Shaping a minibinder against SdhE

The target is the FAD assembly factor SdhE from Rhodobacterales: MKQSSSKEPRDIREKRLRMRSMRRGTKEMDIILEGFVAMSLSNFDNGTLDEYEALLDENDQDLYQWISGQTDIPSQHTKVINLIKTYLHHKRG

The starting design is a 73-residue minibinder: SMKFLIRTLEEAINSGDSTTISIVLGFLENYMKKKGIDITKFKKLSKKFKEGKSLEVAKELAKLLKKIAKENQ

The predicted pose of the binder on its target:
Amino acid sequence: MKQSSSKEPRDIREKRLRMRSMRRGTKEMDIILEGFVAMSLSNFDNGTLDEYEALLDENDQDLYQWISGQTDIPSQHTKVINLIKTYLHHKRG
Amino acid sequence: SMKFLIRTLEEAINSGDSTTISIVLGFLENYMKKKGIDITKFKKLSKKFKEGKSLEVAKELAKLLKKIAKENQ
Repeated sequence: MKQSSSKEPRDIREKRLRMRSMRRGTKEMDIILEGFVAMSLSNFDNGTLDEYEALLDENDQDLYQWISGQTDIPSQHTKVINLIKTYLHHKRG
Repeated sequence: SMKFLIRTLEEAINSGDSTTISIVLGFLENYMKKKGIDITKFKKLSKKFKEGKSLEVAKELAKLLKKIAKENQ
């Protein structure tokens, strides 16, 4: 049996992460994350995919506070949160 | 704005962050498509960056994008 078959195919992983992005529980976070992955997810390398998946384990209140600058961003999430903030700035322009 | 995204791209180039470069290039492509800007030259050079991840190619992209931004605003 394929030992590496435990590795998820990229297209399957992207579909799963898109679904998790759309099912947050708050309308604002659903809109933000759905739009962000629609534009960005295909460009992530595997390390950034891992970081994004870890971010999705966080609750929406923490995510919103980091994105809005109300609290300091944890070091393990700095890159992905900054990418989300860049996406939001792009949408506003 | 396109200027903001180009500045963000330049910062990623200066730090050598190839993944951030790729993502910001994606935002710039989407911006230009929404504005009806011709992306033929951009796509050719962006493909070259994705293949080699050369920071020199990324610098060429930043120069091209600045020219496009000036020509369209």

The site is largely helical. One stretch of the target supplies M39, S40, N43, F44, D45 and T48, and another supplies K79, L83, T86, Y87, H89, H90 and K91. The binder meets them with its first two helices and the loop between. Every structure and every effect on binding described here is computed, not measured. Each trial alters the parent sequence, meaning the best design so far.

What happens if we put L5F in the binder's first helix and F27Y in its second?

Prediction: The pair is damaging, and the complex cannot be placed reliably. In the parent, L5 touches target H90, while F27 lies against target M39, S40, T86 and Y87. Both swaps add bulk, so either might crowd the interface.

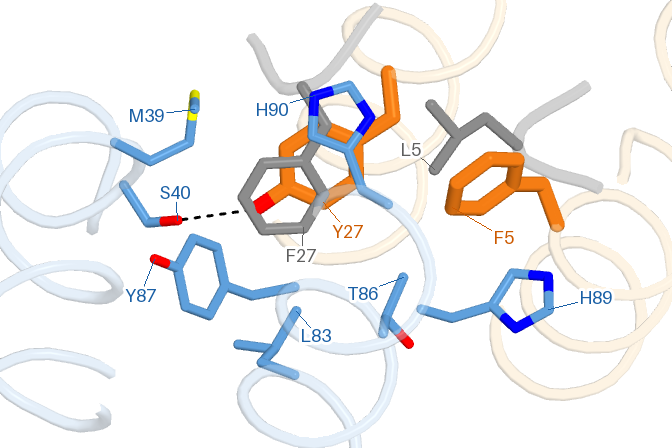
F27Y and L5F near target M39, Y87 and H90, with old side chains gray, new ones orange and target residues blue. Dashes in these pictures mark polar contacts in a single prediction; the text counts only contacts that most of the models share.

How about N30L in the second helix, with K50T in the third?

Prediction: This is damaging, with no dependable binding geometry. N30 touches target M39 and hydrogen bonds to target H90, a bond leucine's side chain cannot make. K50 has no lasting contact, making N30L the likelier cause.

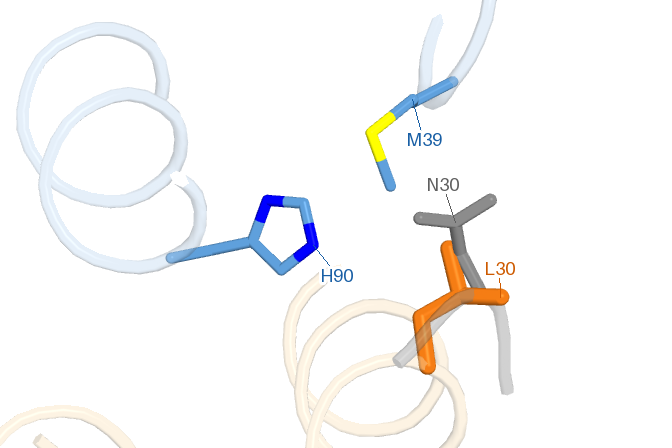
N30L beside target M39 and H90.

What if we try F4V and F27L?

Prediction: Damage results, and the binder's placement becomes uncertain. F4 rests against target T86 and H89, adjoining the surface F27 covers. Smaller aliphatic side chains probably cover this area less well than flat rings, though the two effects cannot be separated.

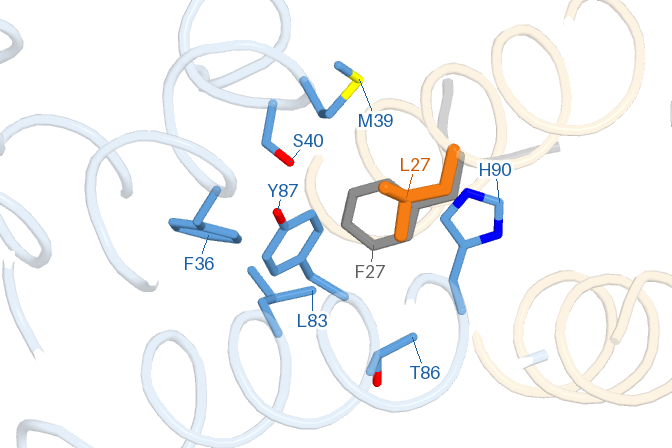
F27L among target M39, S40, T86 and Y87.

What does F27H do alone?

Prediction: It is severely damaging, leaving no trustworthy arrangement. Histidine keeps a ring but is smaller and more polar. The patch around target M39 and Y87 therefore seems to need a hydrophobic partner, and ring shape alone is insufficient.

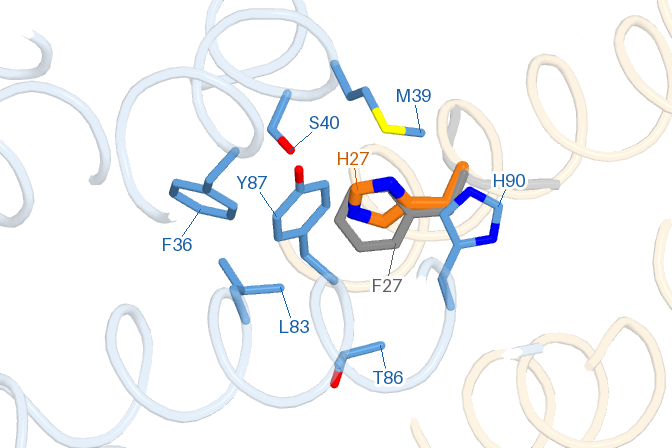
F27H, laid onto the earlier design's pose, near target M39, T86 and Y87.

Where do I23S and Y31H, both in the second helix, take us?

Prediction: They are damaging, and the docking is unresolved. I23 nestles against target F44 and L83, and Y31 leans on target H90. Serine offers those two hydrophobic residues little to hold, a plausible explanation, although Y31H may contribute.

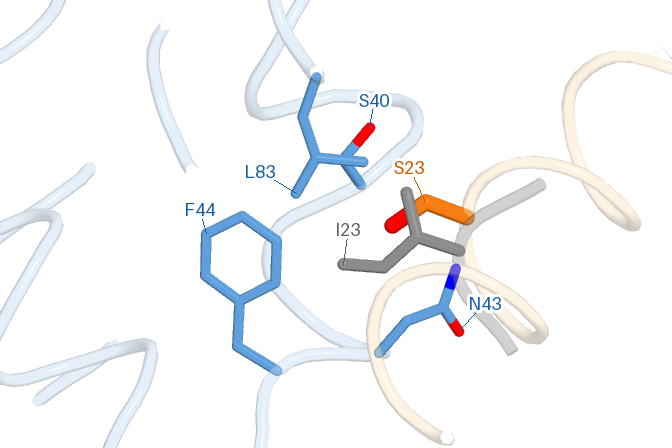
I23S beside target F44 and L83.

Suppose we combine I23H with N30L?

Prediction: The combination is heavily damaging, again without a reliable complex. It brings a polar ring to the position facing target F44 and L83 and removes the amide that bonds to target H90. Either could be costly.

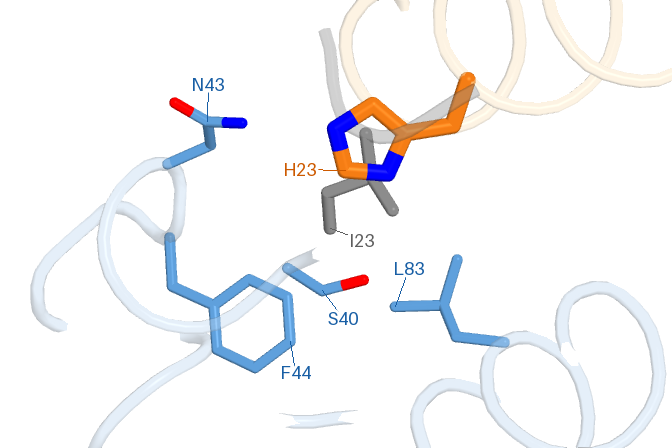
I23H near target F44 and L83.

And T19V together with I23K?

Prediction: These swaps are very damaging, and no convincing bound structure emerges. Valine lacks the hydroxyl with which T19 bonds to target D45, and lysine brings a charge to the hydrophobic spot by target F44 and L83. Burying charge is usually expensive, but this trial cannot assign blame.

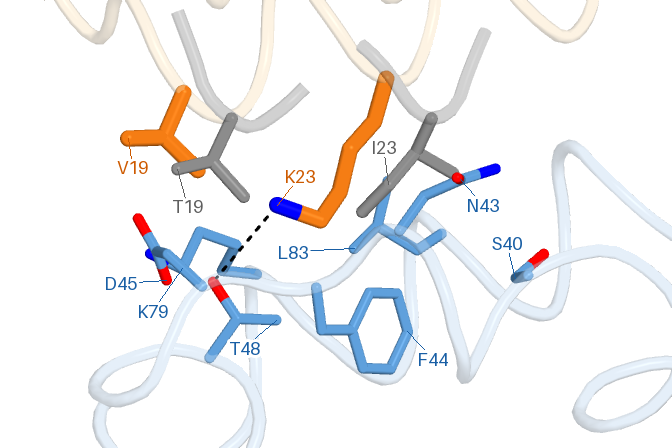
I23K and T19V near target F44, D45, K79 and L83.

What follows from N30E and Y31S?

Prediction: The pair is strongly advantageous and becomes the parent sequence. E30 keeps the contact with target M39 and the hydrogen bond to target H90, lies against that histidine, and adds a salt bridge to target K91. S31 only grazes H90, where tyrosine sat against it. Along the same helix, binder S22 now meets target N43 and binder I23 reaches target S40. The charge pairing is an attractive explanation, but losing the bulky tyrosine might also let the helix settle.

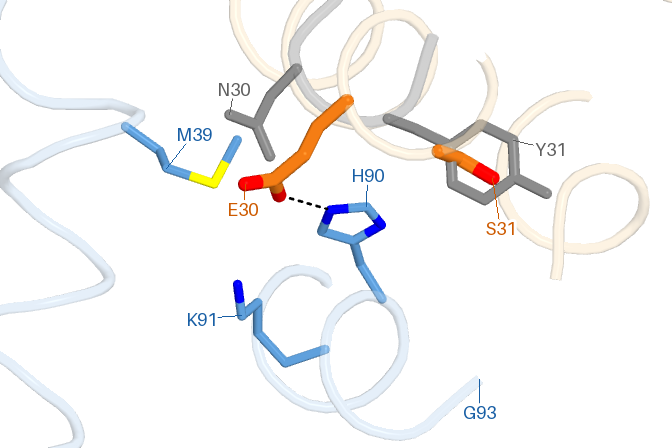
N30E and Y31S beside target M39, H90 and K91.

From this parent, what do S22L and E30Y bring?

Prediction: They bring major damage. L22 still touches target N43, and Y30 still lies against target M39 and H90, but the hydrogen bond to H90 and the salt bridge to target K91 disappear. Nonpolar contact apparently cannot replace them, though S22L may share the cost.

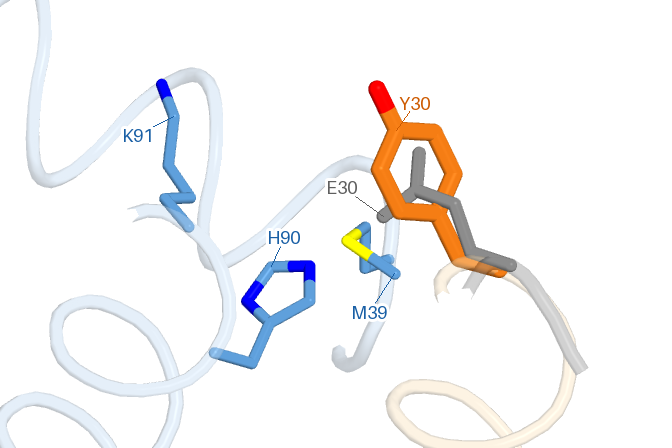
E30Y near target M39, H90 and K91.

What about E30G by itself?

Prediction: This swap is highly damaging. Glycine hardly reaches target M39 or H90 and has nothing to offer target K91. Binder T20 also loses target L83. New contacts, from binder T19 to target D45 and from the backbone of binder F27 to target H90, do not compensate. Glycine may additionally loosen the helix.

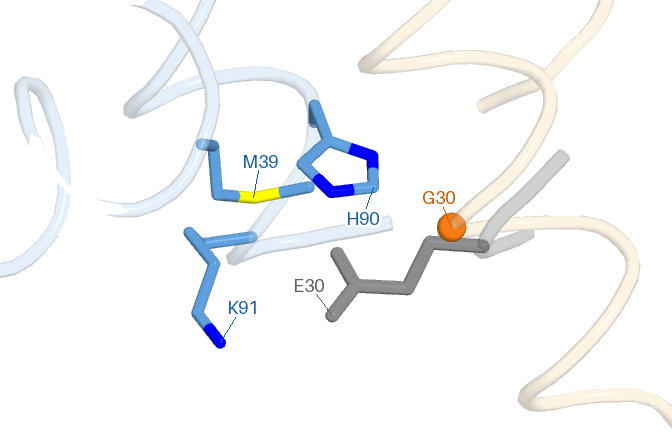
E30G near target M39, H90 and K91.

How does the binder fare with E30M and S31N?

Prediction: The damage is large. M30 retains target M39 but loses target H90 and K91. Binder N31 and K35 hydrogen bond to the backbone of target G93, binder T8 meets target T86, and binder T19 rests against target D45. Those gains seem to be worth less than the glutamate's interactions.

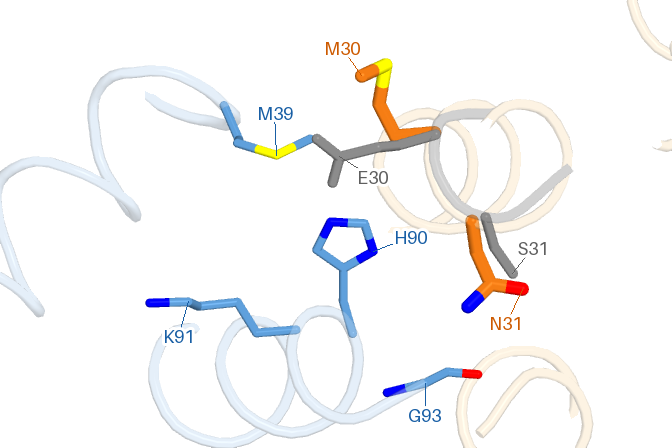
E30M and S31N near target M39, H90, K91 and G93.

What if F4Y and F27Y each add a hydroxyl?

Prediction: Together they are severely damaging. Y4 stays against target T86 and H89. Y27 keeps target M39, T86, Y87 and H90 and adds a hydrogen bond to target S40. However, binder E30 loses its salt bridge to target K91, so accommodating a hydroxyl may shift the helix.

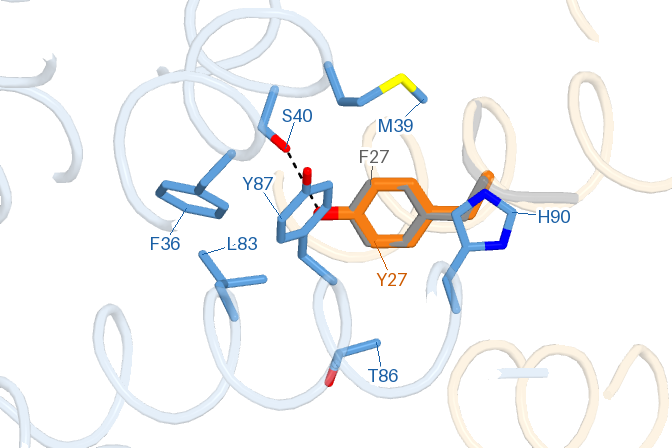
F27Y among target M39, S40, T86, Y87 and H90.

What is the effect of E30Q?

Prediction: It is strongly damaging. Glutamine is nearly glutamate's size and still touches target M39 and hydrogen bonds to target H90. It no longer lies snugly against H90, and being neutral, it cannot form a salt bridge with target K91. This is the cleanest evidence that the negative charge matters.

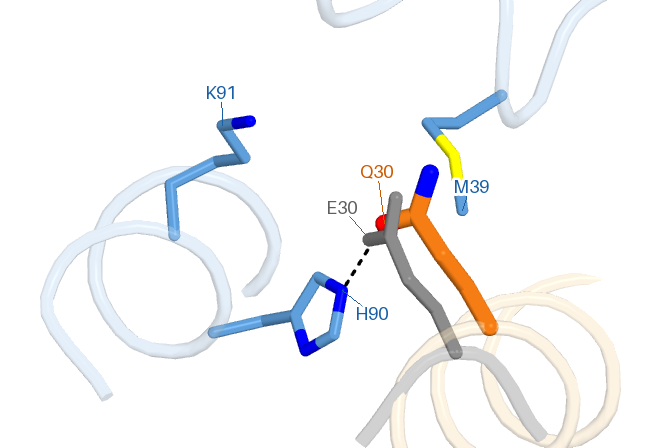
E30Q beside target M39, H90 and K91.

What does T19V do on its own?

Prediction: The swap is advantageous and is carried forward. In the parent, T19 touches target F44 and T48 and hydrogen bonds to target D45. Valine gives up that bond but fits against all these residues. With a methyl replacing the hydroxyl in the same branched shape, it probably suits the neighborhood of F44 better. That also points to I23K as the trouble in the earlier pairing, although the parent was different.

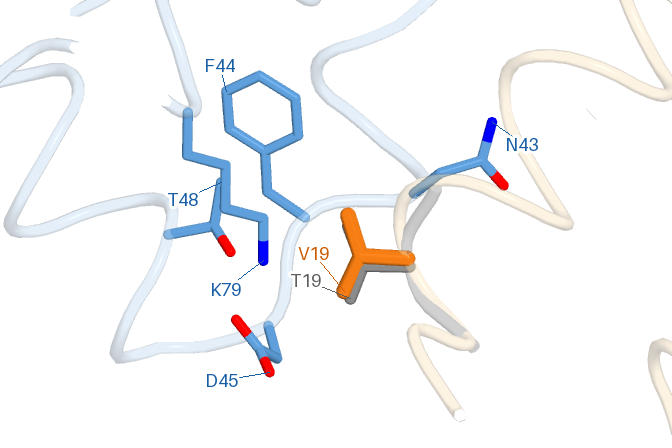
T19V near target F44, D45 and T48.

And K3R with F4Y, both in the first helix?

Prediction: They are tolerated, with essentially no change, so the parent stays. Neither lysine nor arginine at position 3 holds on to the target, and Y4 touches target T86 and H89 as F4 does. Position 4 seems to have room for a hydroxyl, which casts suspicion on F27Y in the earlier double tyrosine trial.

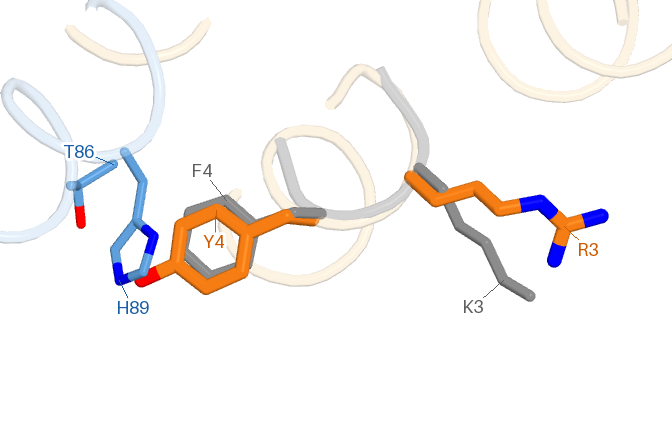
F4Y and K3R near target T86 and H89.

What comes of L5M and I23A?

Prediction: Substantial damage comes of them. M5 extends beyond target H90 to T86 and H89. But whereas I23 contacts target S40, N43, F44 and L83, alanine merely brushes L83, and binder V19 loses target D45. An underfilled space at position 23 is the likelier cause.

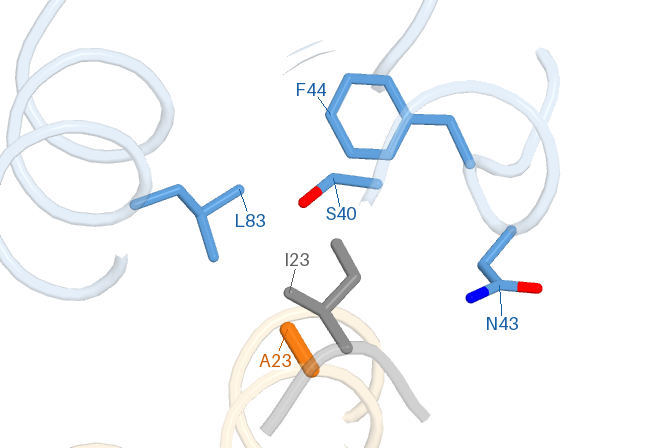
I23A near target S40, N43, F44 and L83.

What about I23V, with A62L in the fourth helix?

Prediction: This pair is advantageous and joins the parent sequence. V23 lets go of target N43 but keeps S40, F44 and L83, while binder V19 gains target K79. A slightly smaller branched residue may let the helix sit closer. Position 62 stays clear of the target before and after, yet leucine could affect the binder's own fold, so neither swap gets sole credit.

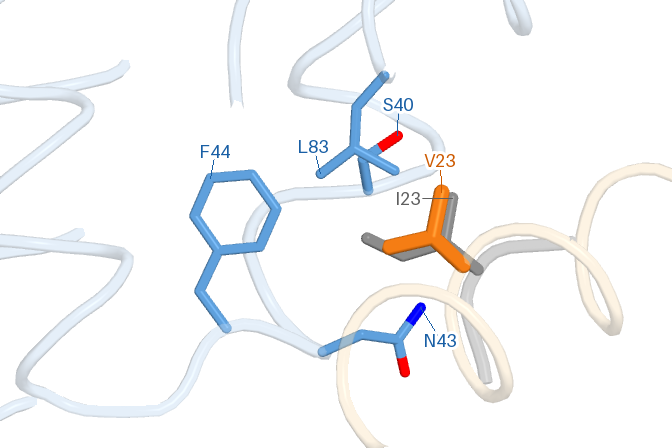
I23V among target S40, F44 and L83.

How do F27Y and K34R play out in the second helix?

Prediction: They are damaging. Y27 again keeps the phenylalanine's contacts and hydrogen bonds to target S40. R34, like K34, leaves a positive charge near target K91. The contacts do not explain the loss, but every trial containing F27Y so far has fallen below its parent.

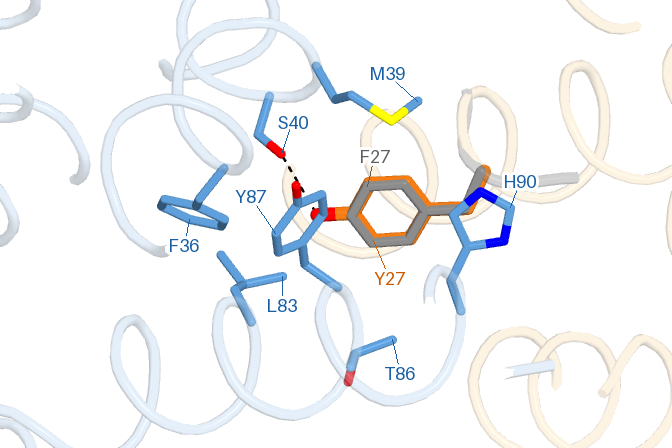
F27Y near target M39, S40, T86 and Y87.

What happens with V23M?

Prediction: The swap is badly damaging. Methionine keeps target S40 and L83 and reaches T86, but loses F44, while binder V19 loses target K79. Hydrophobicity is evidently not enough here, and a long, flexible chain seems to fit less well than a compact, branched one.

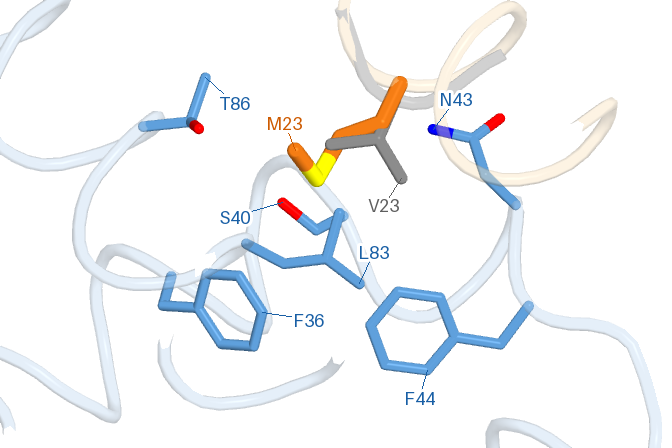
V23M among target S40, F44, L83 and T86.

The best design overall carries T19V, I23V, N30E, Y31S and A62L. It has a confidently modelled interface and is predicted to bind far better than the start.

Its sequence is: SMKFLIRTLEEAINSGDSVTISVVLGFLEESMKKKGIDITKFKKLSKKFKEGKSLEVAKELLKLLKKIAKENQ

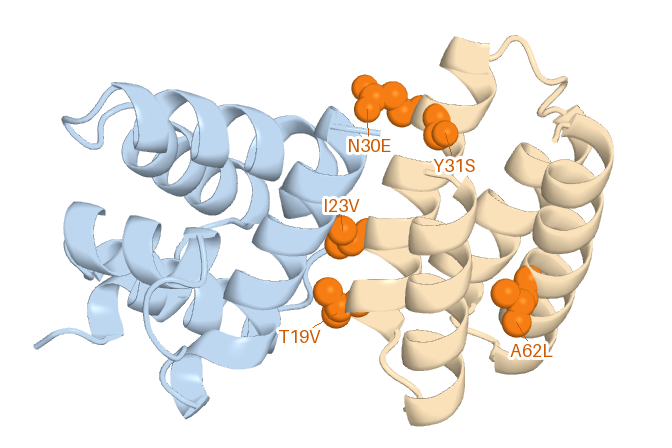
The final complex, with the target pale blue, the binder pale orange and side chains that differ from the start shown as orange spheres.

So what does this target want? The predictions favor a binder whose second helix presents a hydrophobic stripe ending in a negative charge. The stripe has valine at 19 against target F44, D45, T48 and K79, a compact branched residue at 23 against target S40, F44 and L83, and phenylalanine at 27 against target M39, T86, Y87 and H90. Glutamate at 30 then engages target H90 and K91, with a small serine beside it at 31 whose separate contribution is untested.

Around this core, binder F4 covers target T86 and H89, where tyrosine also appears acceptable, and binder L5 touches target H90. Binder D17 forms a salt bridge with target K79, while binder T20 and S22 meet target L83 and N43. Binder K34 remains near the similarly charged target K91, and no trial tests removing that charge.

The predictions argue against neutral residues at 30, against histidine and probably tyrosine or leucine at 27, and against methionine at 23. Very small, polar or charged residues at 23 also look unfavorable, though they were tried only alongside other swaps. Above all, the models favor a close hydrophobic fit and the charge pairing with target K91 over extra hydrogen bonds elsewhere.